Side-chain changes in a minibinder against Gp23

The starting design is a 93-residue helical minibinder that lays its first two helices against a largely helical face of Gp23. All structures and binding effects described here come from computation, and none has been measured.

Target sequence: MNILEVTQKLSQLKKQKSEVIAKQQLIQKQAKQYEGTDPVALKESAKELLYWLDVEQEVNREIKKFIKLSKLEEMKHVKKEASLH

Starting design: SPEEEAARIELLKLLFVLALIAMVYLAGGDVEEFIKEVKELMERMGTKGARKAAKYLKLVEKAHDEKDKKEKEKMFEKAGKKIKAKMAELRAQ

Predicted complex (target, then binder):
Amino acid sequence: MNILEVTQKLSQLKKQKSEVIAKQQLIQKQAKQYEGTDPVALKESAKELLYWLDVEQEVNREIKKFIKLSKLEEMKHVKKEASLH
Amino acid sequence: SPEEEAARIELLKLLFVLALIAMVYLAGGDVEEFIKEVKELMERMGTKGARKAAKYLKLVEKAHDEKDKKEKEKMFEKAGKKIKAKMAELRAQ
């Protein structure tokens, strides 16, 4: 995977993370509306929030992976610029 | 420090979930599976935020383990108040 492909993937993952966080915020707002009125809806909101927190952890792991790959590709580029006959 | 800010935000999210568990119980809902799912998530995370949240998970677990219904309700109320107080403290930072 080249630097362009890694950069494009990081951009996609950061966008995905922003969307996941927005979903979490919406669920938190909805859960406050159910407080004290509907324990089934409250429990469902809480489980949905857990799901999106877990998704965020997966996206975070992917971001870290591609940051590491970006550094490896940069090191390969530095080596390639070294003088060759 | 960006690492402390990330841990604070993560802790706030986990505290929100733990407060929801207390509220679900006090509204008459079952929380056993929910507590298990939160614990498993926190173990998978292995982060500073998850480690900071662990003492609040223990408060919720202790309340869940109580066999006397009246005392169990008191323990969940107390846990919920303590969790919400910590959330307010963190938001003020």
């Amino acid at each position: 995977m080249n630097i362009l492909e890694v950069t494009q993937k990081l951009s996609q993952l950061k966008k995905q993370k922003s969307e996941v966080i927005a979903k979490q915020q919406l669920i938190q707002k909805q859960a406050k509306q159910y407080e004290g009125t509907d324990p089934v809806a409250l429990k469902e909101s809480a489980k949905e929030l857990l799901y999106w927190l877990d998704v965020e952890q997966e996206v975070n792991r992917e971001i870290k992976k591609f940051i590491k790959l970006s550094k490896l590709e940069e090191m390969k580029h530095v080596k390639k610029e070294a003088s060759l006959h | 420090s960006p690492e402390e800010e990330a841990a604070r935000i993560e802790l706030l999210k986990l505290l929100f979930v733990l407060a929801l568990i207390a509220m679900v119980y006090l509204a008459g809902g079952d929380v056993e599976e929910f507590i298990k799912e939160v614990k498993e998530l926190m173990e998978r995370m292995g982060t500073k935020g998850a480690r900071k949240a662990a003492k609040y998970l223990k408060l919720v677990e202790k309340a869940h383990d109580e066999k006397d219904k009246k005392e169990k309700e008191k323990m969940f109320e107390k846990a919920g108040k303590k969790i919400k107080a910590k959330m307010a403290e963190l938001r003020a930072q």

Binder helix 1 sets F16, V17, L20 and V24 against a nonpolar surface that includes target A31, L42, A46, L49 and L50. Helix 2 lies alongside, with binder F34, V38 and L41 covering target A46, L50 and L53. Around this patch, binder K13, R44 and K84 form salt bridges with target E56, D54 and E35, respectively. Each round mutates the working design, meaning the best variant so far, which at first is the starting sequence.

Round 1 combines F34→K and L41→I in helix 2. Binder F34 rests on target A46 and L50, and binder L41 on target L53 and D54. Compared with the working design, the pair produces looser predicted binding and is dropped. K34 lies against target K43 and K47, while I41 contacts target L50 instead of the leucine's partners. Either change could be costly, and this round alone cannot separate them.

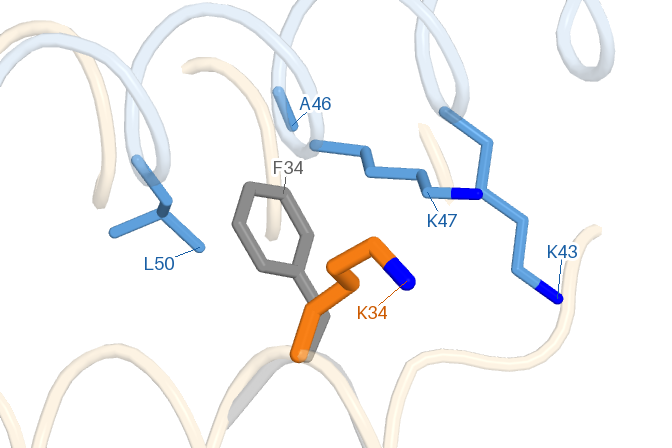
F34→K beside target K43, A46, K47 and L50, with the old side chain in gray, the new one in orange and target residues in blue. Only one of the repeated predictions is pictured each time, with dashes for its possible hydrogen bonds; only those that persist from model to model count as bonds in the text.

Round 2 makes E37→L in helix 2, where the glutamate only grazes target K47 and L50. Put simply, the binder is predicted to stick about as well as before, and the mutation is not kept. L37 settles on target L50, but binder F34 moves from target A46 and L50 to K43, and binder D30 loses its backbone hydrogen bond to that lysine. The gains and losses may cancel.

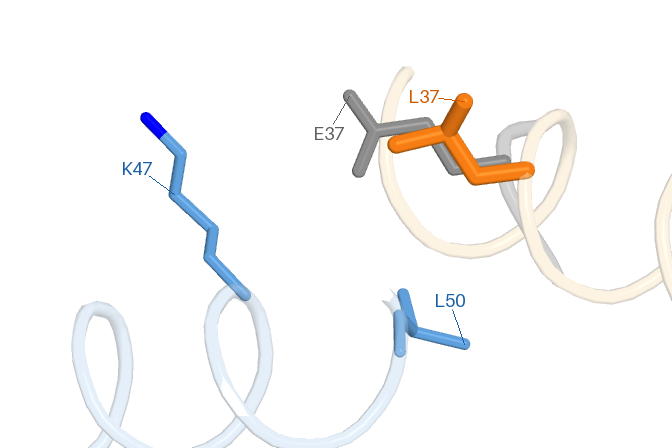
E37→L with target K47 and L50.

Round 3 tests F34→K alone, replacing the ring that lies on target A46 and L50. With it installed, the design is expected to be a roughly equivalent binder, so F34 stays. K34 contacts target K47, and binder D30 trades its backbone hydrogen bond with target K43 for a salt bridge, which may offset the lost packing. This tolerance points to L41→I as the likelier liability in round 1.

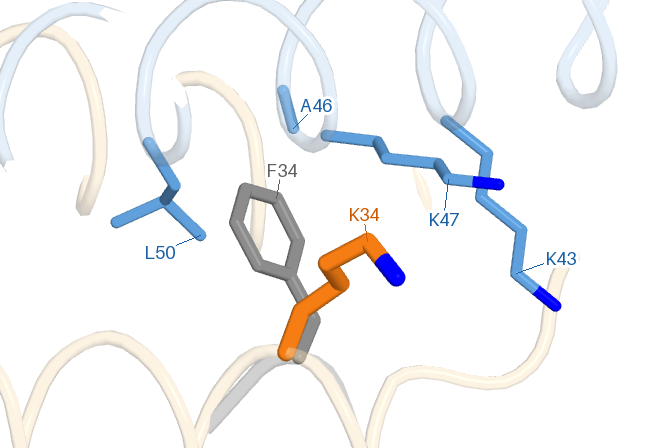
F34→K with target K43, A46, K47 and L50.

Round 4 makes K13→N in helix 1. The lysine hydrogen-bonds to target Q24, leans on target L53 and forms a salt bridge with target E56. Placed in the working design, the mutation shifts computed binding sharply for the worse and is discarded. N13 still touches L53 and finds a hydrogen bond to target Q28, while binder L20 picks up target L42. The links to Q24 and E56 are gone, however, and a short, neutral amide probably cannot replace lysine's reach and charge.

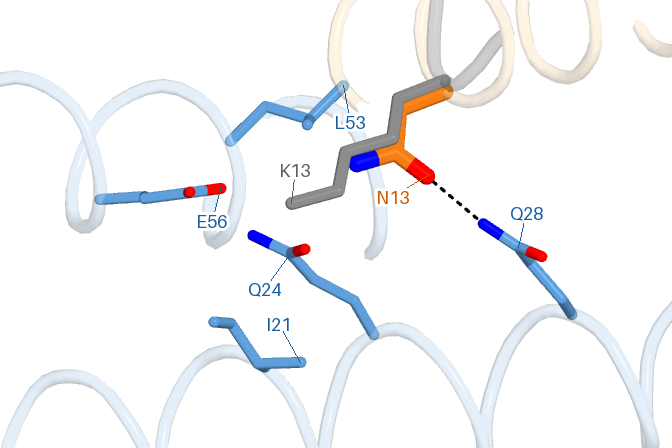
K13→N with target I21, Q24, Q28, L53 and E56.

Round 5 introduces V38→E in helix 2, where the valine sits against target L50. For this variant, modelled association is strongly disfavored relative to the working design, and V38 is retained. The binder cannot be placed reliably on the target, so no new contacts can be assigned. A plausible cause is the cost of stripping water from a carboxylate to press it against a leucine.

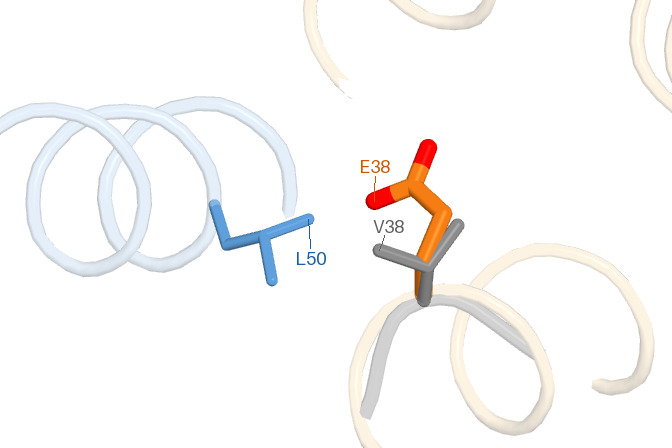
V38→E near target L50, with the variant laid onto the earlier design's pose.

Round 6 pairs A27→L in helix 1 with V38→I in helix 2. The alanine touches target P39, and the valine target L50. In the computed complex, the variant binds more favorably than the working design, and both mutations are carried forward. L27 spans target P39 and the loop residue G36, while I38 stays on L50. Added nonpolar surface may outweigh the loss of the backbone hydrogen bond from binder D30 to target K43 and the salt bridge from binder K84 to target E35. Neither mutation can be credited alone.

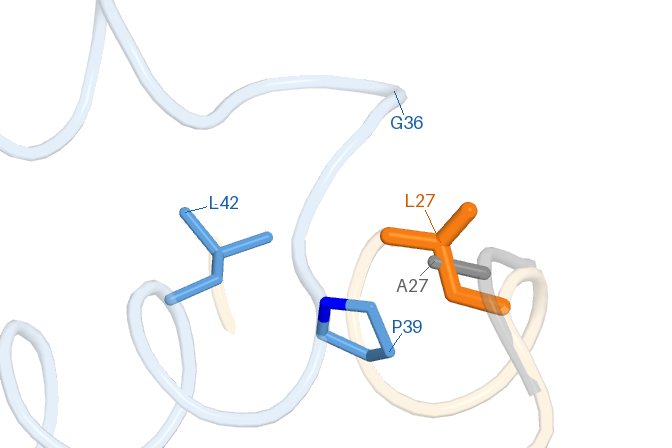
A27→L with target G36, P39 and L42.

Round 7 makes F16→L in helix 1, where the ring now lies among target Q28, A31, K32 and L49. Against the working design, the change gives looser predicted binding and is set aside. L16 keeps Q28 and L49 but no longer reaches A31 or K32. Leucine is also hydrophobic, so the loss suggests that this site needs the breadth of the ring.

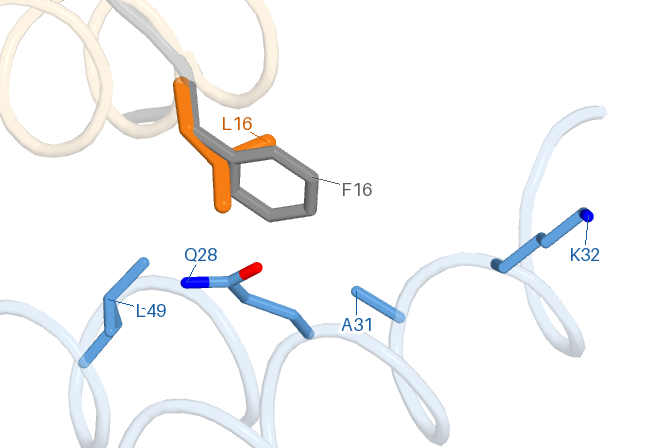
F16→L with target Q28, A31, K32 and L49.

Round 8 tries E10→N in helix 1, at a glutamate that just brushes target Q57. The binder is predicted to hold the target much as before, and E10 remains. N10 makes the same glancing contact, so the position probably lies too far toward the rim for this change to matter.

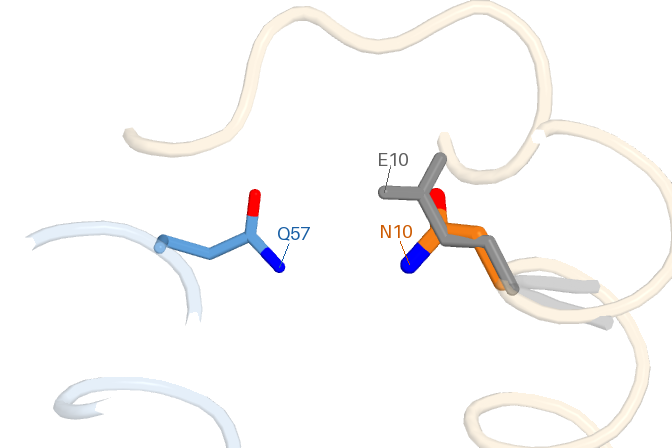
E10→N with target Q57.

Round 9 makes M23→Q in helix 1, where the methionine rests against E35 in the target's loop. With glutamine installed, the design is expected to be a superior binder, and it becomes the working design. Q23 preserves the packing and adds a hydrogen bond to E35, and the salt bridge from binder K84 to E35 returns. Glutamine is about as long as methionine but can donate hydrogen bonds, which likely makes it a better neighbor for a carboxylate.

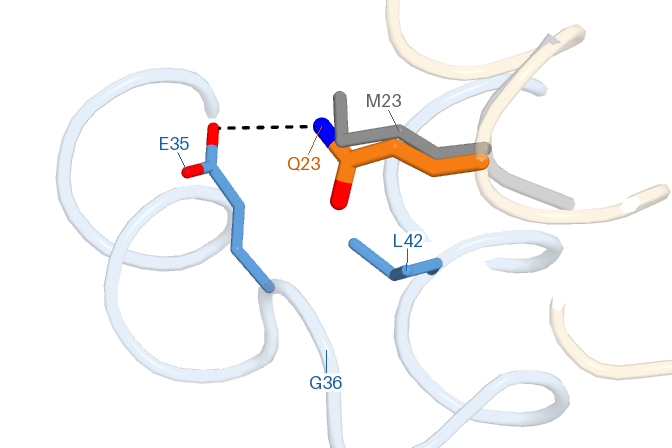
M23→Q with target E35, G36 and L42.

Round 10 tests L41→I alone, at the helix 2 leucine that meets target L53 and D54. The mutation shifts modelled binding unfavorably and is not adopted. I41 contacts target L50 and D54 but leaves L53, which binder L14 now touches. Isoleucine branches closer to the backbone and may fill the space beside L53 less well despite its equal size. This agrees with round 1.

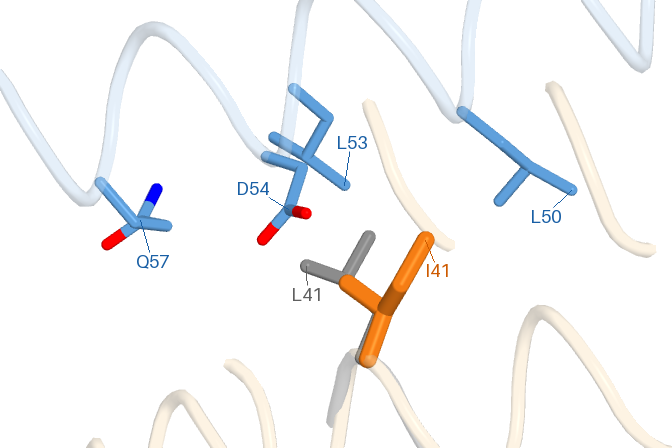
L41→I with target L50, L53, D54 and Q57.

Round 11 introduces E37→R, where the binder's glutamate has only marginal contact with target L50. Predicted association is on par with the working design, which stays as it is. R37 lies against L50, as the leucine does in round 2. Neither brings a benefit, perhaps because other binder residues already cover that part of the target.

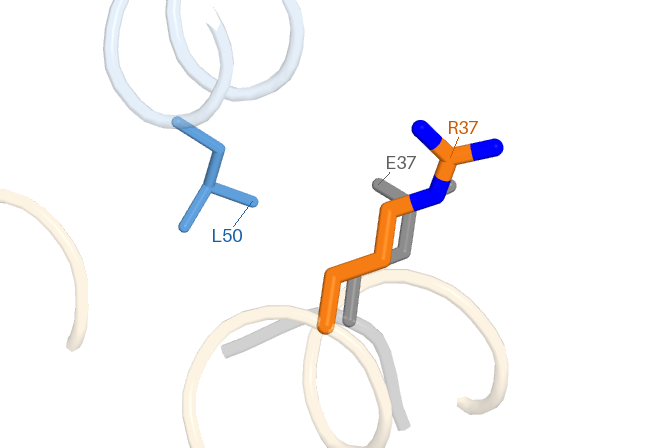
E37→R with target L50.

Round 12 combines K13→Y with D30→Y. Binder K13 engages target Q24, L53 and E56, while D30, in the loop after helix 1, only skims target K43. In the modelled complex, the variant binds far less favorably than the working design and is rejected. The binder adopts a different pose, with Y13 on target L50 and Y30 lacking any lasting contact. Losing the lysine's polar links is a likely cause, given round 4, although D30→Y may contribute.

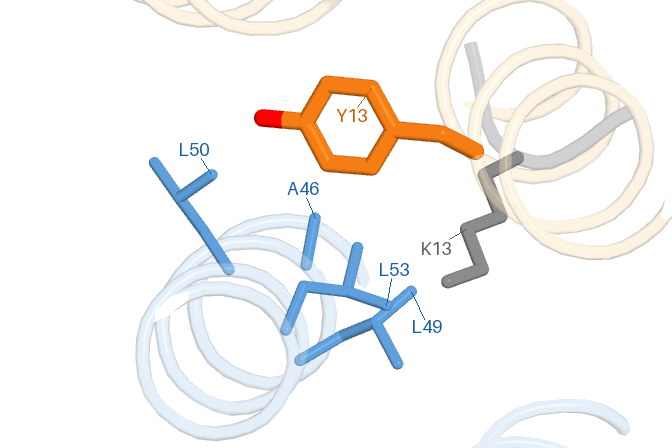
K13→Y with target A46, L49, L50 and L53, the old binder laid onto the new pose.

Round 13 makes F16→M and F34→Y. Binder F16 contacts target Q28, A31, K32 and L49, and binder F34 by now lies against target K43 and K47. Together the mutations produce much looser predicted binding than the working design, and neither is kept. M16 retains only Q28, and Y34 only K43. Binder Q23 also loses its hydrogen bond to target E35, though binder L20 gains target L42. Thinner packing at both sites could explain the drop, but the share due to each is unknown.

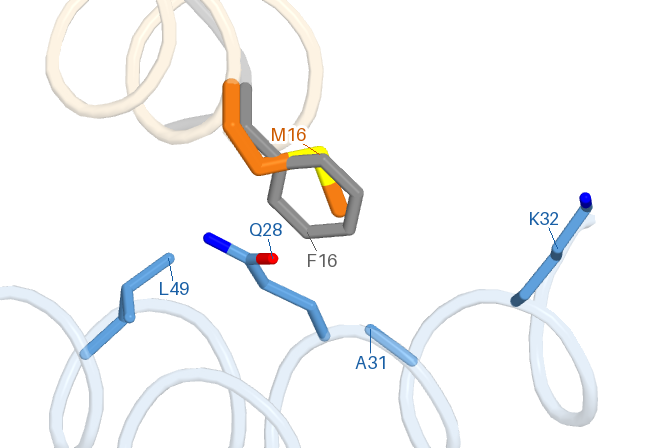
F16→M with target Q28, A31, K32 and L49.

Round 14 pairs E10→T with F16→T, replacing the glutamate that grazes target Q57 and the ring that covers target Q28, A31, K32 and L49. Put simply, this binder is predicted to stick less tightly, so the working design stands. T10 has no persistent contact, and T16 touches only Q28. Binder L20 gains target L42, and binder R91 is no longer close to the like charge of target K32, but these changes apparently fall short of compensating. Since position 10 tolerates a change in round 8, the missing ring is the likelier cause.

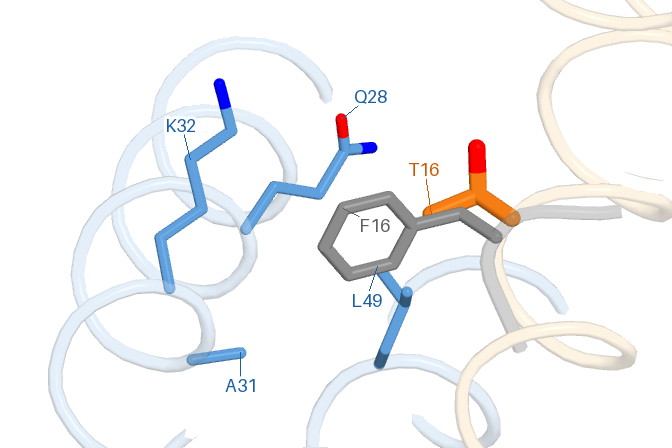
F16→T with target Q28, A31, K32 and L49.

Round 15 makes I38→F in helix 2, where the isoleucine rests on target L50. The mutation leaves computed binding about where it was, and I38 is retained. F38 meets the same leucine and finds no new partner. Read alongside round 5, this suggests that nonpolar character matters more here than exact size.

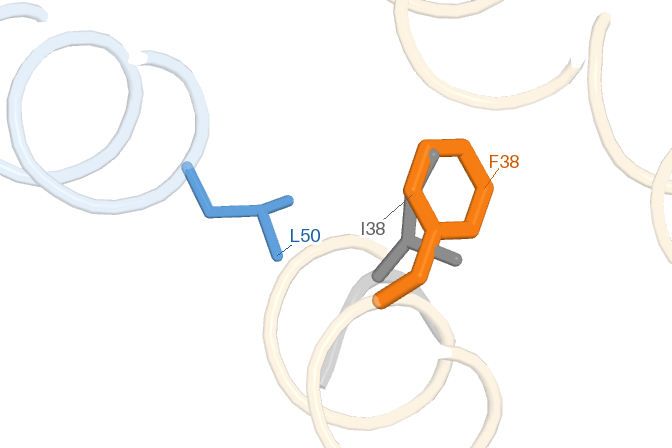
I38→F with target L50.

Round 16 introduces F34→L, at the helix 2 ring that lies against target K43 and K47. For the binder carrying it, predicted association is favored over the working design, and the mutation is kept. L34 holds both lysines and also reaches target A46, while binder E33 gains a salt bridge with K47. The smaller side chain may fit more closely between the lysines' hydrocarbon stems and allow the neighboring charges to pair.

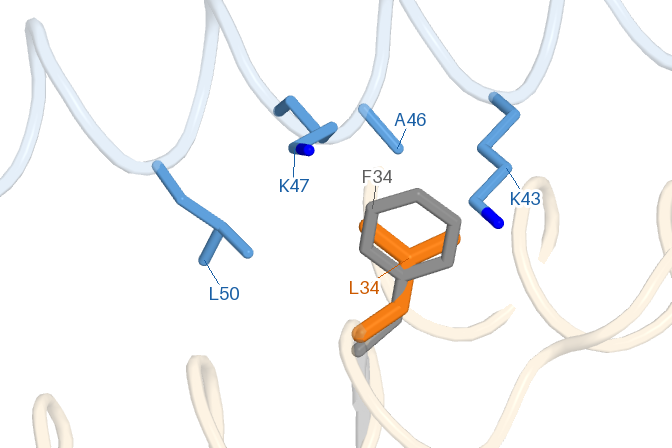
F34→L with target K43, A46, K47 and L50.

The best design in the series carries M23→Q, A27→L, F34→L and V38→I. It is predicted to bind far better than the starting design, and its interface is modelled with confidence. In this complex, binder Q23 also hydrogen-bonds to the backbone of target G36, and binder D30 again makes its backbone hydrogen bond to target K43.

Final design: SPEEEAARIELLKLLFVLALIAQVYLLGGDVEELIKEIKELMERMGTKGARKAAKYLKLVEKAHDEKDKKEKEKMFEKAGKKIKAKMAELRAQ

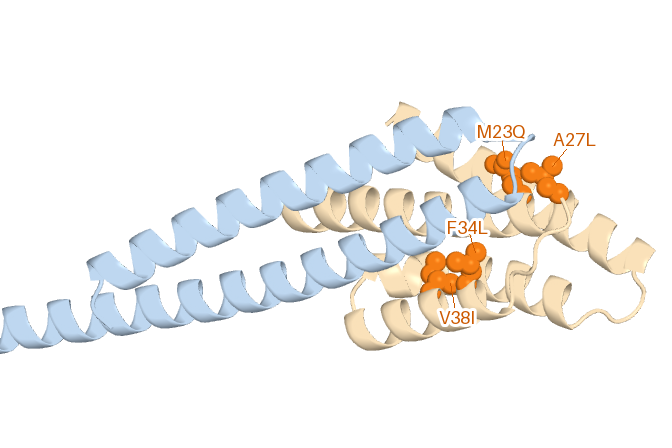
The whole final complex, with the target in pale blue, the binder in pale orange and the side chains that differ from the start as orange spheres.

Against this face of Gp23, the predictions favor a well-fitted nonpolar center bordered by specific polar partners. On binder helix 1, they favor a long, positive lysine at 13 for target Q24 and E56, and a phenylalanine at 16 to span target Q28, A31, K32 and L49. Near the target's loop, they favor a hydrogen-bonding glutamine at binder position 23, and leucine at 27, although that leucine is only introduced together with I38. On helix 2, they prefer leucine at 34 and 41 and a nonpolar residue at 38 over target L50, where isoleucine and phenylalanine serve about equally. Binder V17, L20, V24 and M45 complete the packing, and binder E33, R44 and K84 pair with target K47, D54 and E35, though none of these positions is varied.

The predictions argue against giving up the binder's lysine at 13, shrinking the side chain at 16, placing an acidic residue at 38 or using isoleucine at 41. The single mutations tried at binder rim positions 10 and 37 make little difference to predicted binding, even when they add a contact.